Researcher: A leucine on a helix, met by two side chains from a nanobody's CDR3, marks this site on carbonic anhydrase from the Microgenomates group.

The target sequence is: MSSSSDTFFTSVGCIDGRVQKPIADFGWKKFGAKYPDTITEAGLVGLFSKDHPDKYLIDSLANKIKISLEKHKSKNIVVSGHEDCAGNPVSEEIHKKDIRKTSDLMSLIFPKVSVFPVYIKKINGEWIVEEL

The starting nanobody is: QVQLQESGGGLVQAGGSLRLSCTTSGFTNDFVRLSWFRQAPGEEREFVGAIFVSVGYIDYADSVKGRFTISRDNAKNTFYLQMNSLKTEDTAVYYCAAREIVNLARGISKTYWGQGTQVTVSS

In silico complex, binder last:
Amino acid sequence: MSSSSDTFFTSVGCIDGRVQKPIADFGWKKFGAKYPDTITEAGLVGLFSKDHPDKYLIDSLANKIKISLEKHKSKNIVVSGHEDCAGNPVSEEIHKKDIRKTSDLMSLIFPKVSVFPVYIKKINGEWIVEEL
Amino acid sequence: QVQLQESGGGLVQAGGSLRLSCTTSGFTNDFVRLSWFRQAPGEEREFVGAIFVSVGYIDYADSVKGRFTISRDNAKNTFYLQMNSLKTEDTAVYYCAAREIVNLARGISKTYWGQGTQVTVSS
Repeated sequence: MSSSSDTFFTSVGCIDGRVQKPIADFGWKKFGAKYPDTITEAGLVGLFSKDHPDKYLIDSLANKIKISLEKHKSKNIVVSGHEDCAGNPVSEEIHKKDIRKTSDLMSLIFPKVSVFPVYIKKINGEWIVEEL
Repeated sequence: QVQLQESGGGLVQAGGSLRLSCTTSGFTNDFVRLSWFRQAPGEEREFVGAIFVSVGYIDYADSVKGRFTISRDNAKNTFYLQMNSLKTEDTAVYYCAAREIVNLARGISKTYWGQGTQVTVSS
């Protein structure tokens, strides 16, 4: 159970371990949120941006987000994709479109929360978060 | 074709309770947001609460939170608004609305409205 001093944001993105700390740091800096509620699928934004996304995966994702919003009082969802993603091996331009489509789905399901699409790429040896 | 039909409106004394129903049909999927809105004479339409059908996510306007409850009976395709501790300020025509996501990749949804049902709360 969370305490009144614990603050959360909701992180939706790829399983790739290289990007988890950059996302957590982004949420801390942007929202003052101590903890990311971390929800992942390999190449997540590629799975949820299709014309007919798998309903089971959508329901699973949305139920986990629901817990983050209701139990942890998260007010912000970060939807991320990243460079060099084995689960969604597409160009940066296509990846950013996938991130926006996934973000639009989250906004349609949860219209009262703020949804933040981000792309994460390696610059000078560091994984950097770009807000879209 | 999608159809929404409200029922259950009427006259009730302040402090009382009333349950509205919205019978739904014709959706092609369950990526549907079912909402209650209300409109008092001379005022703009006001959001009351909604459920996103596939996952059961429910949310309410602050003005009704704690007094109104949304539920759904999947077997009857019926969407309910239970209104408790009614106030004269709750007097309005109540509308059932639906927003169905018909094509996610193209960002296409369709919105449907019922005809409305009158709720009158007397002091």

Modeller: The structures are predicted, and every effect on binding is a computed judgment of the modelled interface, not a measurement. Numbering runs sequentially along each chain, with no antibody scheme.

Researcher: The first trial is A105R. In CDR3, Ala105 rests against the target's Asp51. What does arginine do?

Modeller: Computed binding stays about level, so alanine remains. Arginine keeps that contact and adds a backbone hydrogen bond to target Lys101, while binder Gly56 loses one to target Lys66.

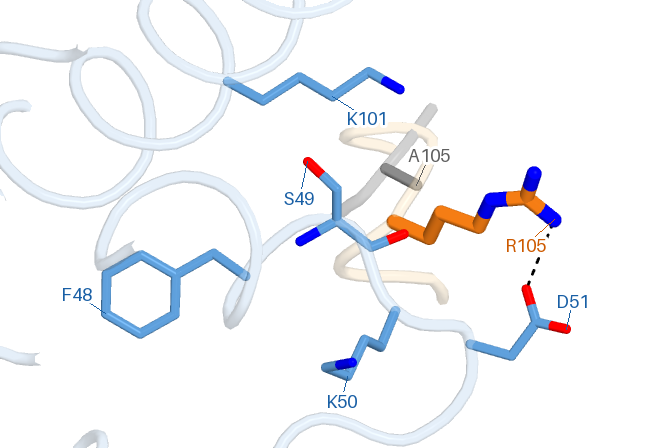
A105R, with the old side chain gray, the new one orange, and target residues including Asp51 and Lys101 blue. Only one of the repeated predictions is pictured each time, with dashes for its possible hydrogen bonds; a bond that most other predictions lack is treated as absent in the text.

Researcher: And A105Y, at the same spot?

Modeller: Again the calculation has no preference. Tyrosine lies against target Ser49, Lys50 and Asp51 and makes the backbone bond to Lys101, but covering this polar loop seems to add little.

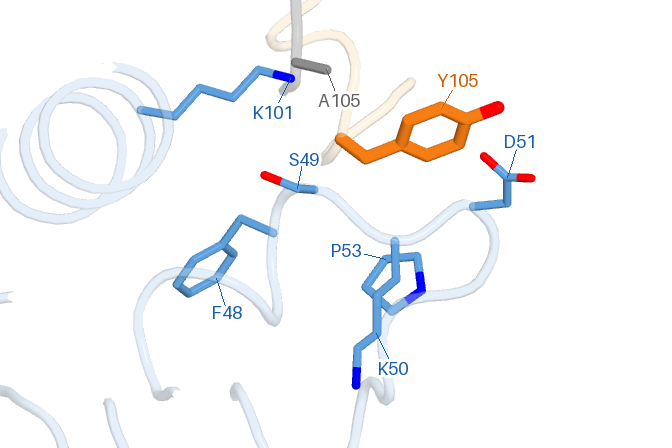
A105Y beside target Ser49, Lys50, Asp51 and Lys101.

Researcher: What about I58L? The binder's Ile58, in CDR2, only grazes target Glu70.

Modeller: It scores alongside the start and is set aside. Leucine sits just as far out, where side-chain branching probably matters little.

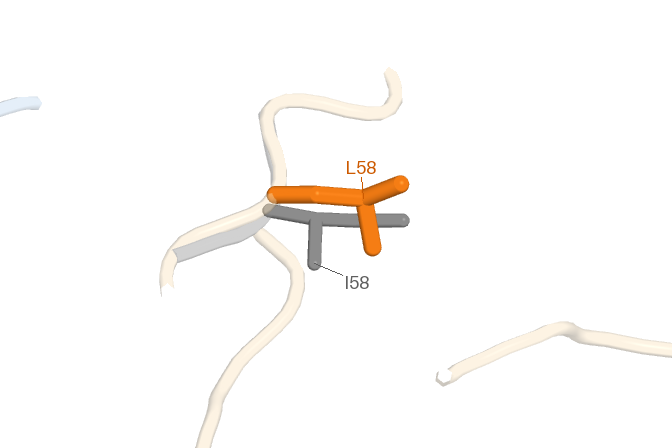
I58L, with no target residue near enough to draw.

Researcher: F31Y changes a CDR1 ring that lies against the target's Lys55 and Ile58.

Modeller: Predicted affinity increases, making this the running best. Tyrosine keeps both contacts, while CDR2 loses some with target Asp59 and Lys66. A hydroxyl may suit these polar surroundings, but the contacts here don't explain the gain.

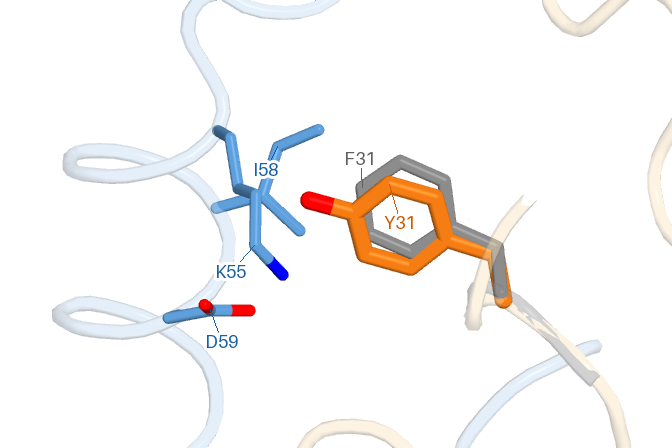
F31Y with target Lys55, Ile58 and Asp59.

Researcher: Back at the alanine touching target Asp51, how does A105P fare?

Modeller: It scores below the running best, although proline reaches target Pro53 as well as Asp51. Since larger residues are tolerated here, proline's constrained backbone or missing amide hydrogen is a likelier cause than size.

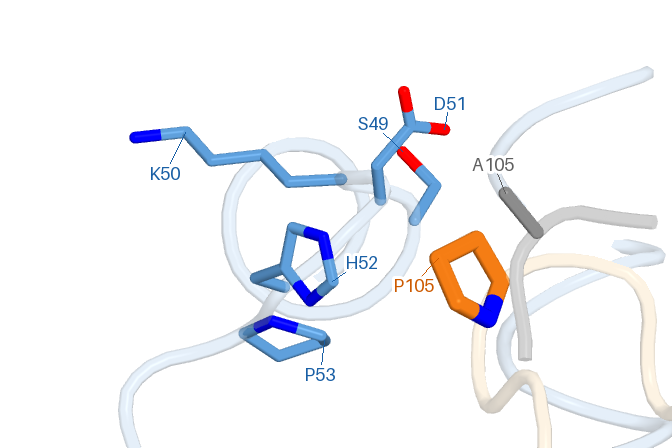
A105P beside the target loop from Ser49 to Pro53.

Researcher: In CDR2, Ser54 now just brushes the target's Asp59. What happens with S54K?

Modeller: Computed binding goes down. Lysine lies against that aspartate and forms a salt bridge, which may not repay the cost of confining a long, charged side chain.

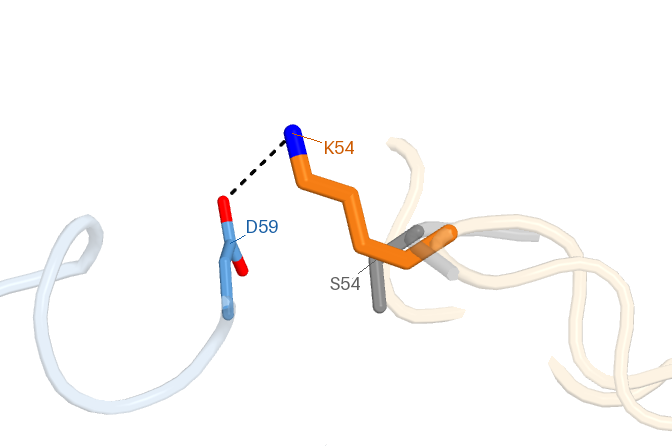
S54K with target Asp59.

Researcher: D30E lengthens the CDR1 acid that forms a salt bridge with target Lys55.

Modeller: That is a predicted loss. The bridge survives, but binder Val55 loses its backbone bond to target Lys66, and binder Tyr57 leaves target Glu70. The extra length may nudge the nanobody out of position.

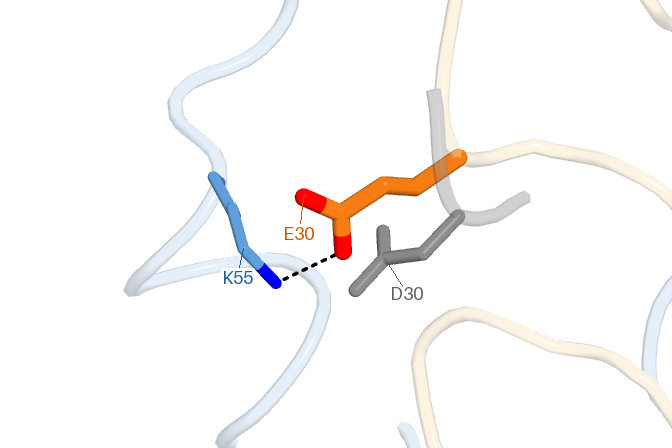
D30E with target Lys55.

Researcher: And V55I? In CDR2, Val55 sits on target Ala62 and Asn63, with that backbone bond to Lys66.

Modeller: The calculation favors it, and it joins Tyr31 in the running best. Isoleucine keeps those contacts and reaches target Asp59 and Phe110, probably filling space between helix and loop with its extra carbon. Binder Tyr57, though, slips off target Leu69.

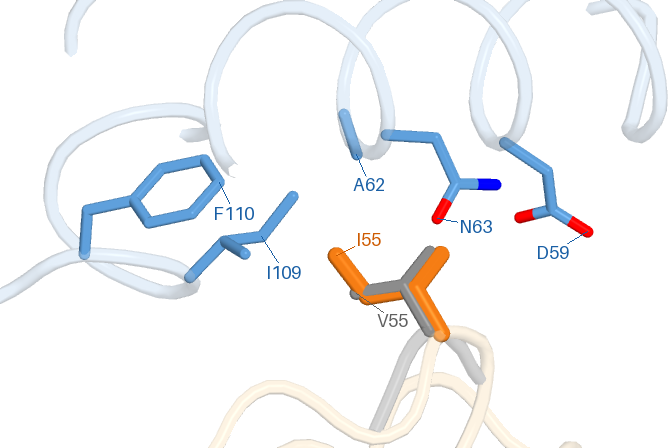
V55I among target Asp59, Ala62, Asn63, Ile109 and Phe110.

Researcher: S54G removes the serine side chain, now in faint contact with target Lys55 and Asp59.

Modeller: Computed binding goes down sharply, and the complex has no reliable predicted arrangement, so there are no contacts to interpret. Glycine may leave the CDR2 turn too flexible.

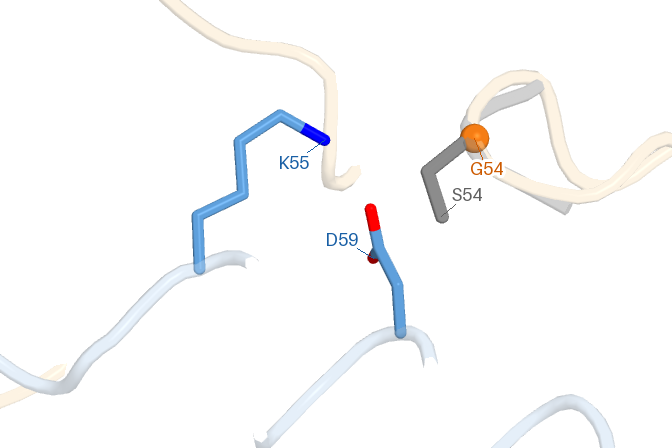
S54G laid onto the earlier design's pose, with target Lys55 and Asp59.

Researcher: What of T111K? In CDR3, Thr111 makes no consistent contact with the target.

Modeller: It scores above the running best and is carried forward. Lysine finds no lasting partner either, although binder Tyr57 regains target Leu69. The effect may be indirect, through loop shape or charge.

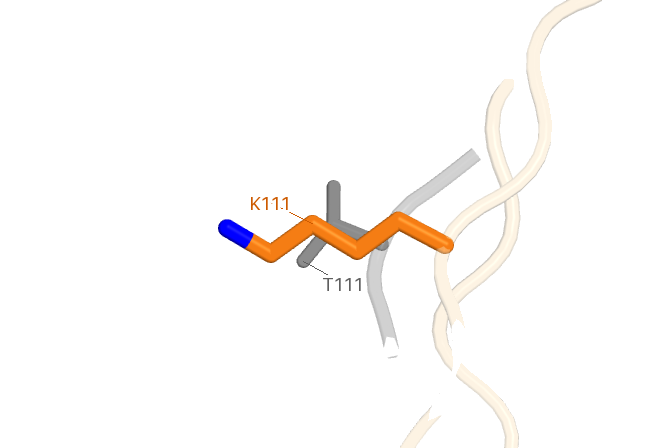
T111K, with no target residue close enough to show.

Researcher: S54Y puts a ring in place of that serine bordering target Lys55 and Asp59.

Modeller: The predicted loss is large, and the nanobody can no longer be placed with confidence. With lysine and glycine also disfavored, the position seems to need something small that still restrains the backbone.

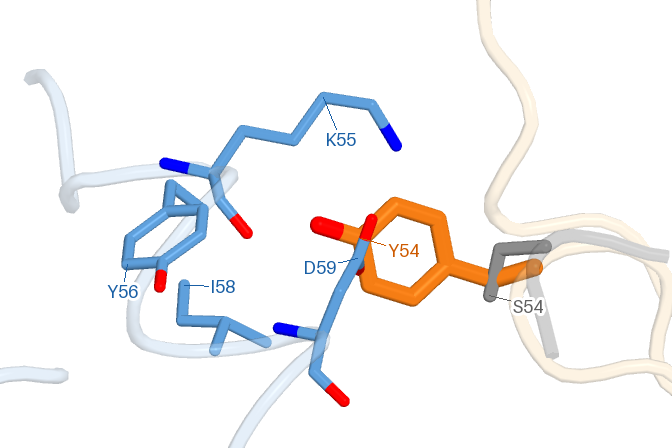
S54Y overlaid on the earlier design's pose, with target Lys55, Tyr56, Ile58 and Asp59.

Researcher: Phe52 in CDR2 presses against target Ile109. How does F52M compare?

Modeller: Predicted affinity decreases. Methionine still touches Ile109, but binder Asp59 and Tyr60 lose target Lys112, and binder Arg99 loses target Leu108. Despite new contacts elsewhere, a flexible chain probably supports this face less well than a rigid ring.

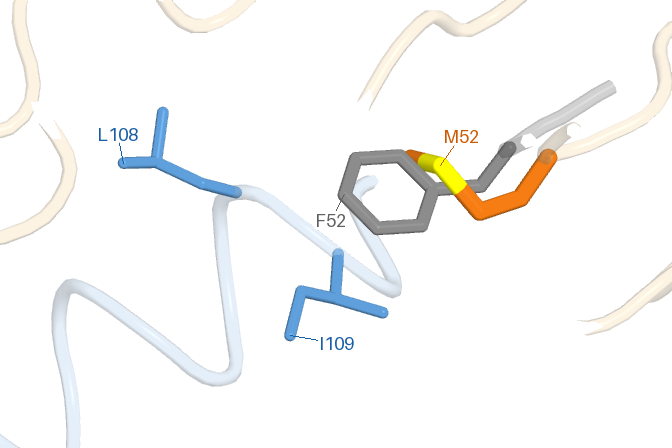
F52M with target Leu108 and Ile109.

Researcher: G107L adds a side chain at a CDR3 glycine that has no regular target partner.

Modeller: Computed binding goes up, and the substitution stays. Leucine settles against target Lys101, Asp104, Leu105 and Leu108, plausibly burying a stretch of helix that glycine leaves uncovered.

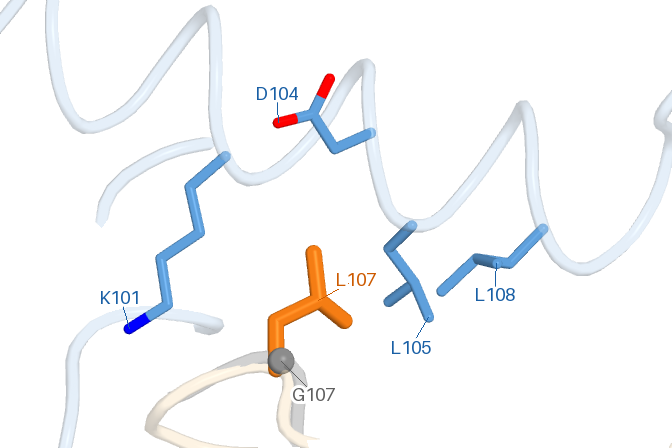
G107L with target Lys101, Asp104, Leu105 and Leu108.

Researcher: Nearby, the binder's Ser109 also lacks a persistent target contact. What does S109V give?

Modeller: A predicted gain, which enters the running best. Valine meets target Leu108, and binder Arg99 gains a hydrogen bond to that leucine's backbone. More nonpolar cover around the leucine is the likely benefit.

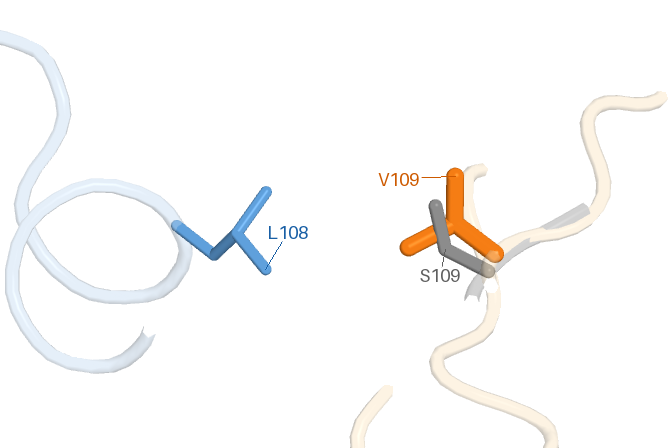
S109V with target Leu108.

Researcher: R99L replaces that arginine, which both leans on target Leu108 and bonds to its backbone.

Modeller: Predicted affinity is about unchanged, so arginine stays. Leucine still touches Leu108, but the hydrogen bond goes, as does binder Val109's contact. This suggests that nonpolar contact at position 99 can suffice.

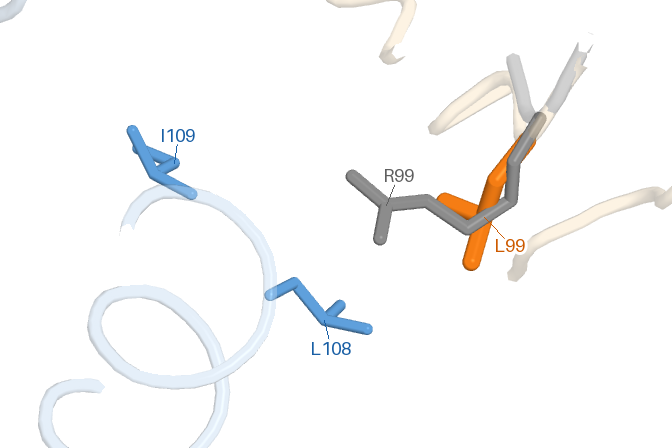
R99L with target Leu108 and Ile109.

Researcher: And G56K, where the CDR2 glycine skims target Lys66?

Modeller: It scores level with the running best and isn't kept. Lysine makes the same marginal contact, so it probably points into solvent.

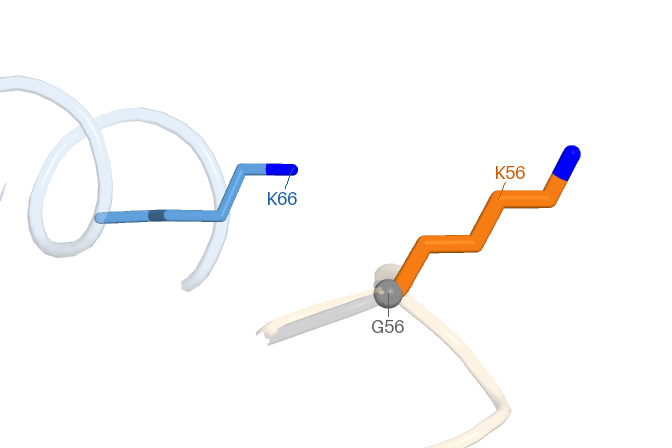
G56K with target Lys66.

Researcher: The binder's Leu107 now rests on target Lys101, Asp104 and Leu105. What about L107R?

Modeller: It is disfavored by the calculation. Arginine bonds to the backbones of target Phe48 and Lys101 and touches Lys101, Leu105 and Leu108, but binder Tyr31, Asp59 and Arg99 each lose a contact. A charged group probably suits this leucine-lined patch less well.

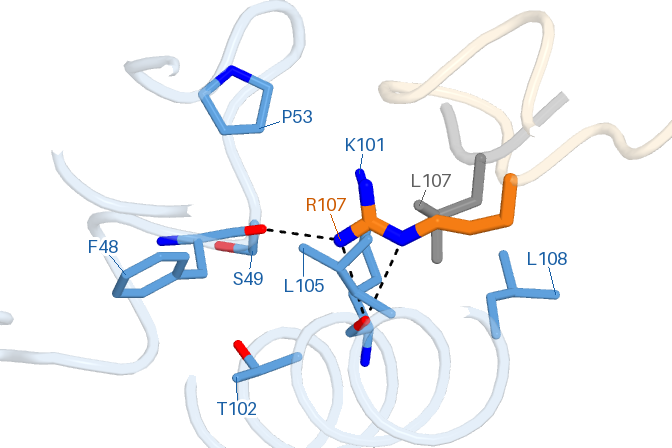
L107R among target residues including Phe48, Lys101, Leu105 and Leu108.

Researcher: Which design comes out best overall?

Modeller: The one carrying F31Y, V55I, T111K, G107L and S109V. It scores far above the start, with a confidently predicted interface.

Its sequence is: QVQLQESGGGLVQAGGSLRLSCTTSGFTNDYVRLSWFRQAPGEEREFVGAIFVSIGYIDYADSVKGRFTISRDNAKNTFYLQMNSLKTEDTAVYYCAAREIVNLARLIVKKYWGQGTQVTVSS

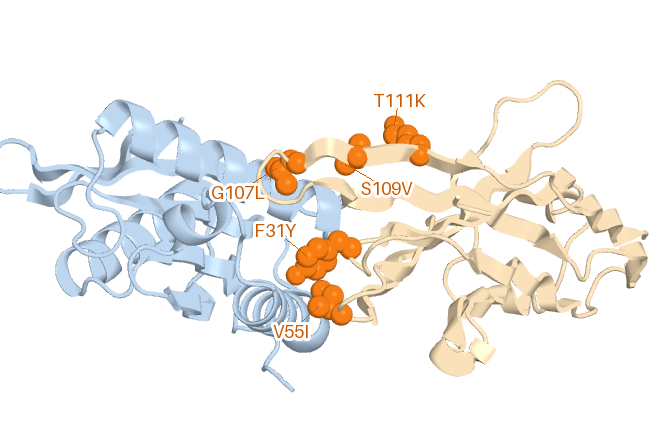
The whole final complex, with the target pale blue, the binder pale orange and side chains that differ from the start as orange spheres.

Researcher: So what does this target want from a binder?

Modeller: The predictions favor nonpolar cover over the target's Leu105, Leu108, Ile109 and Phe110. Binder Leu104 and Leu107 cover Leu105, while Arg99, Ile101 and Val109 surround Leu108. The binder's Phe52 ring meets Ile109, and its Ile55 and Tyr57 span from Phe110 to the neighbouring helix.

Polar contacts border this patch. The calculation prefers the short acid of binder Asp30 against target Lys55, and tyrosine at binder position 31, which in the final model hydrogen-bonds to target Asp59 and the Lys55 backbone. Backbone bonds also link the binder to target Lys66, Lys101 and Lys112. Lysine is favored at binder position 111 without a clear contact.

On the binder, the predictions favor keeping Ser54 and avoiding glutamate at 30, methionine at 52, proline at 105 and arginine at 107. An added salt bridge or hydrogen bond does not by itself mean a predicted gain.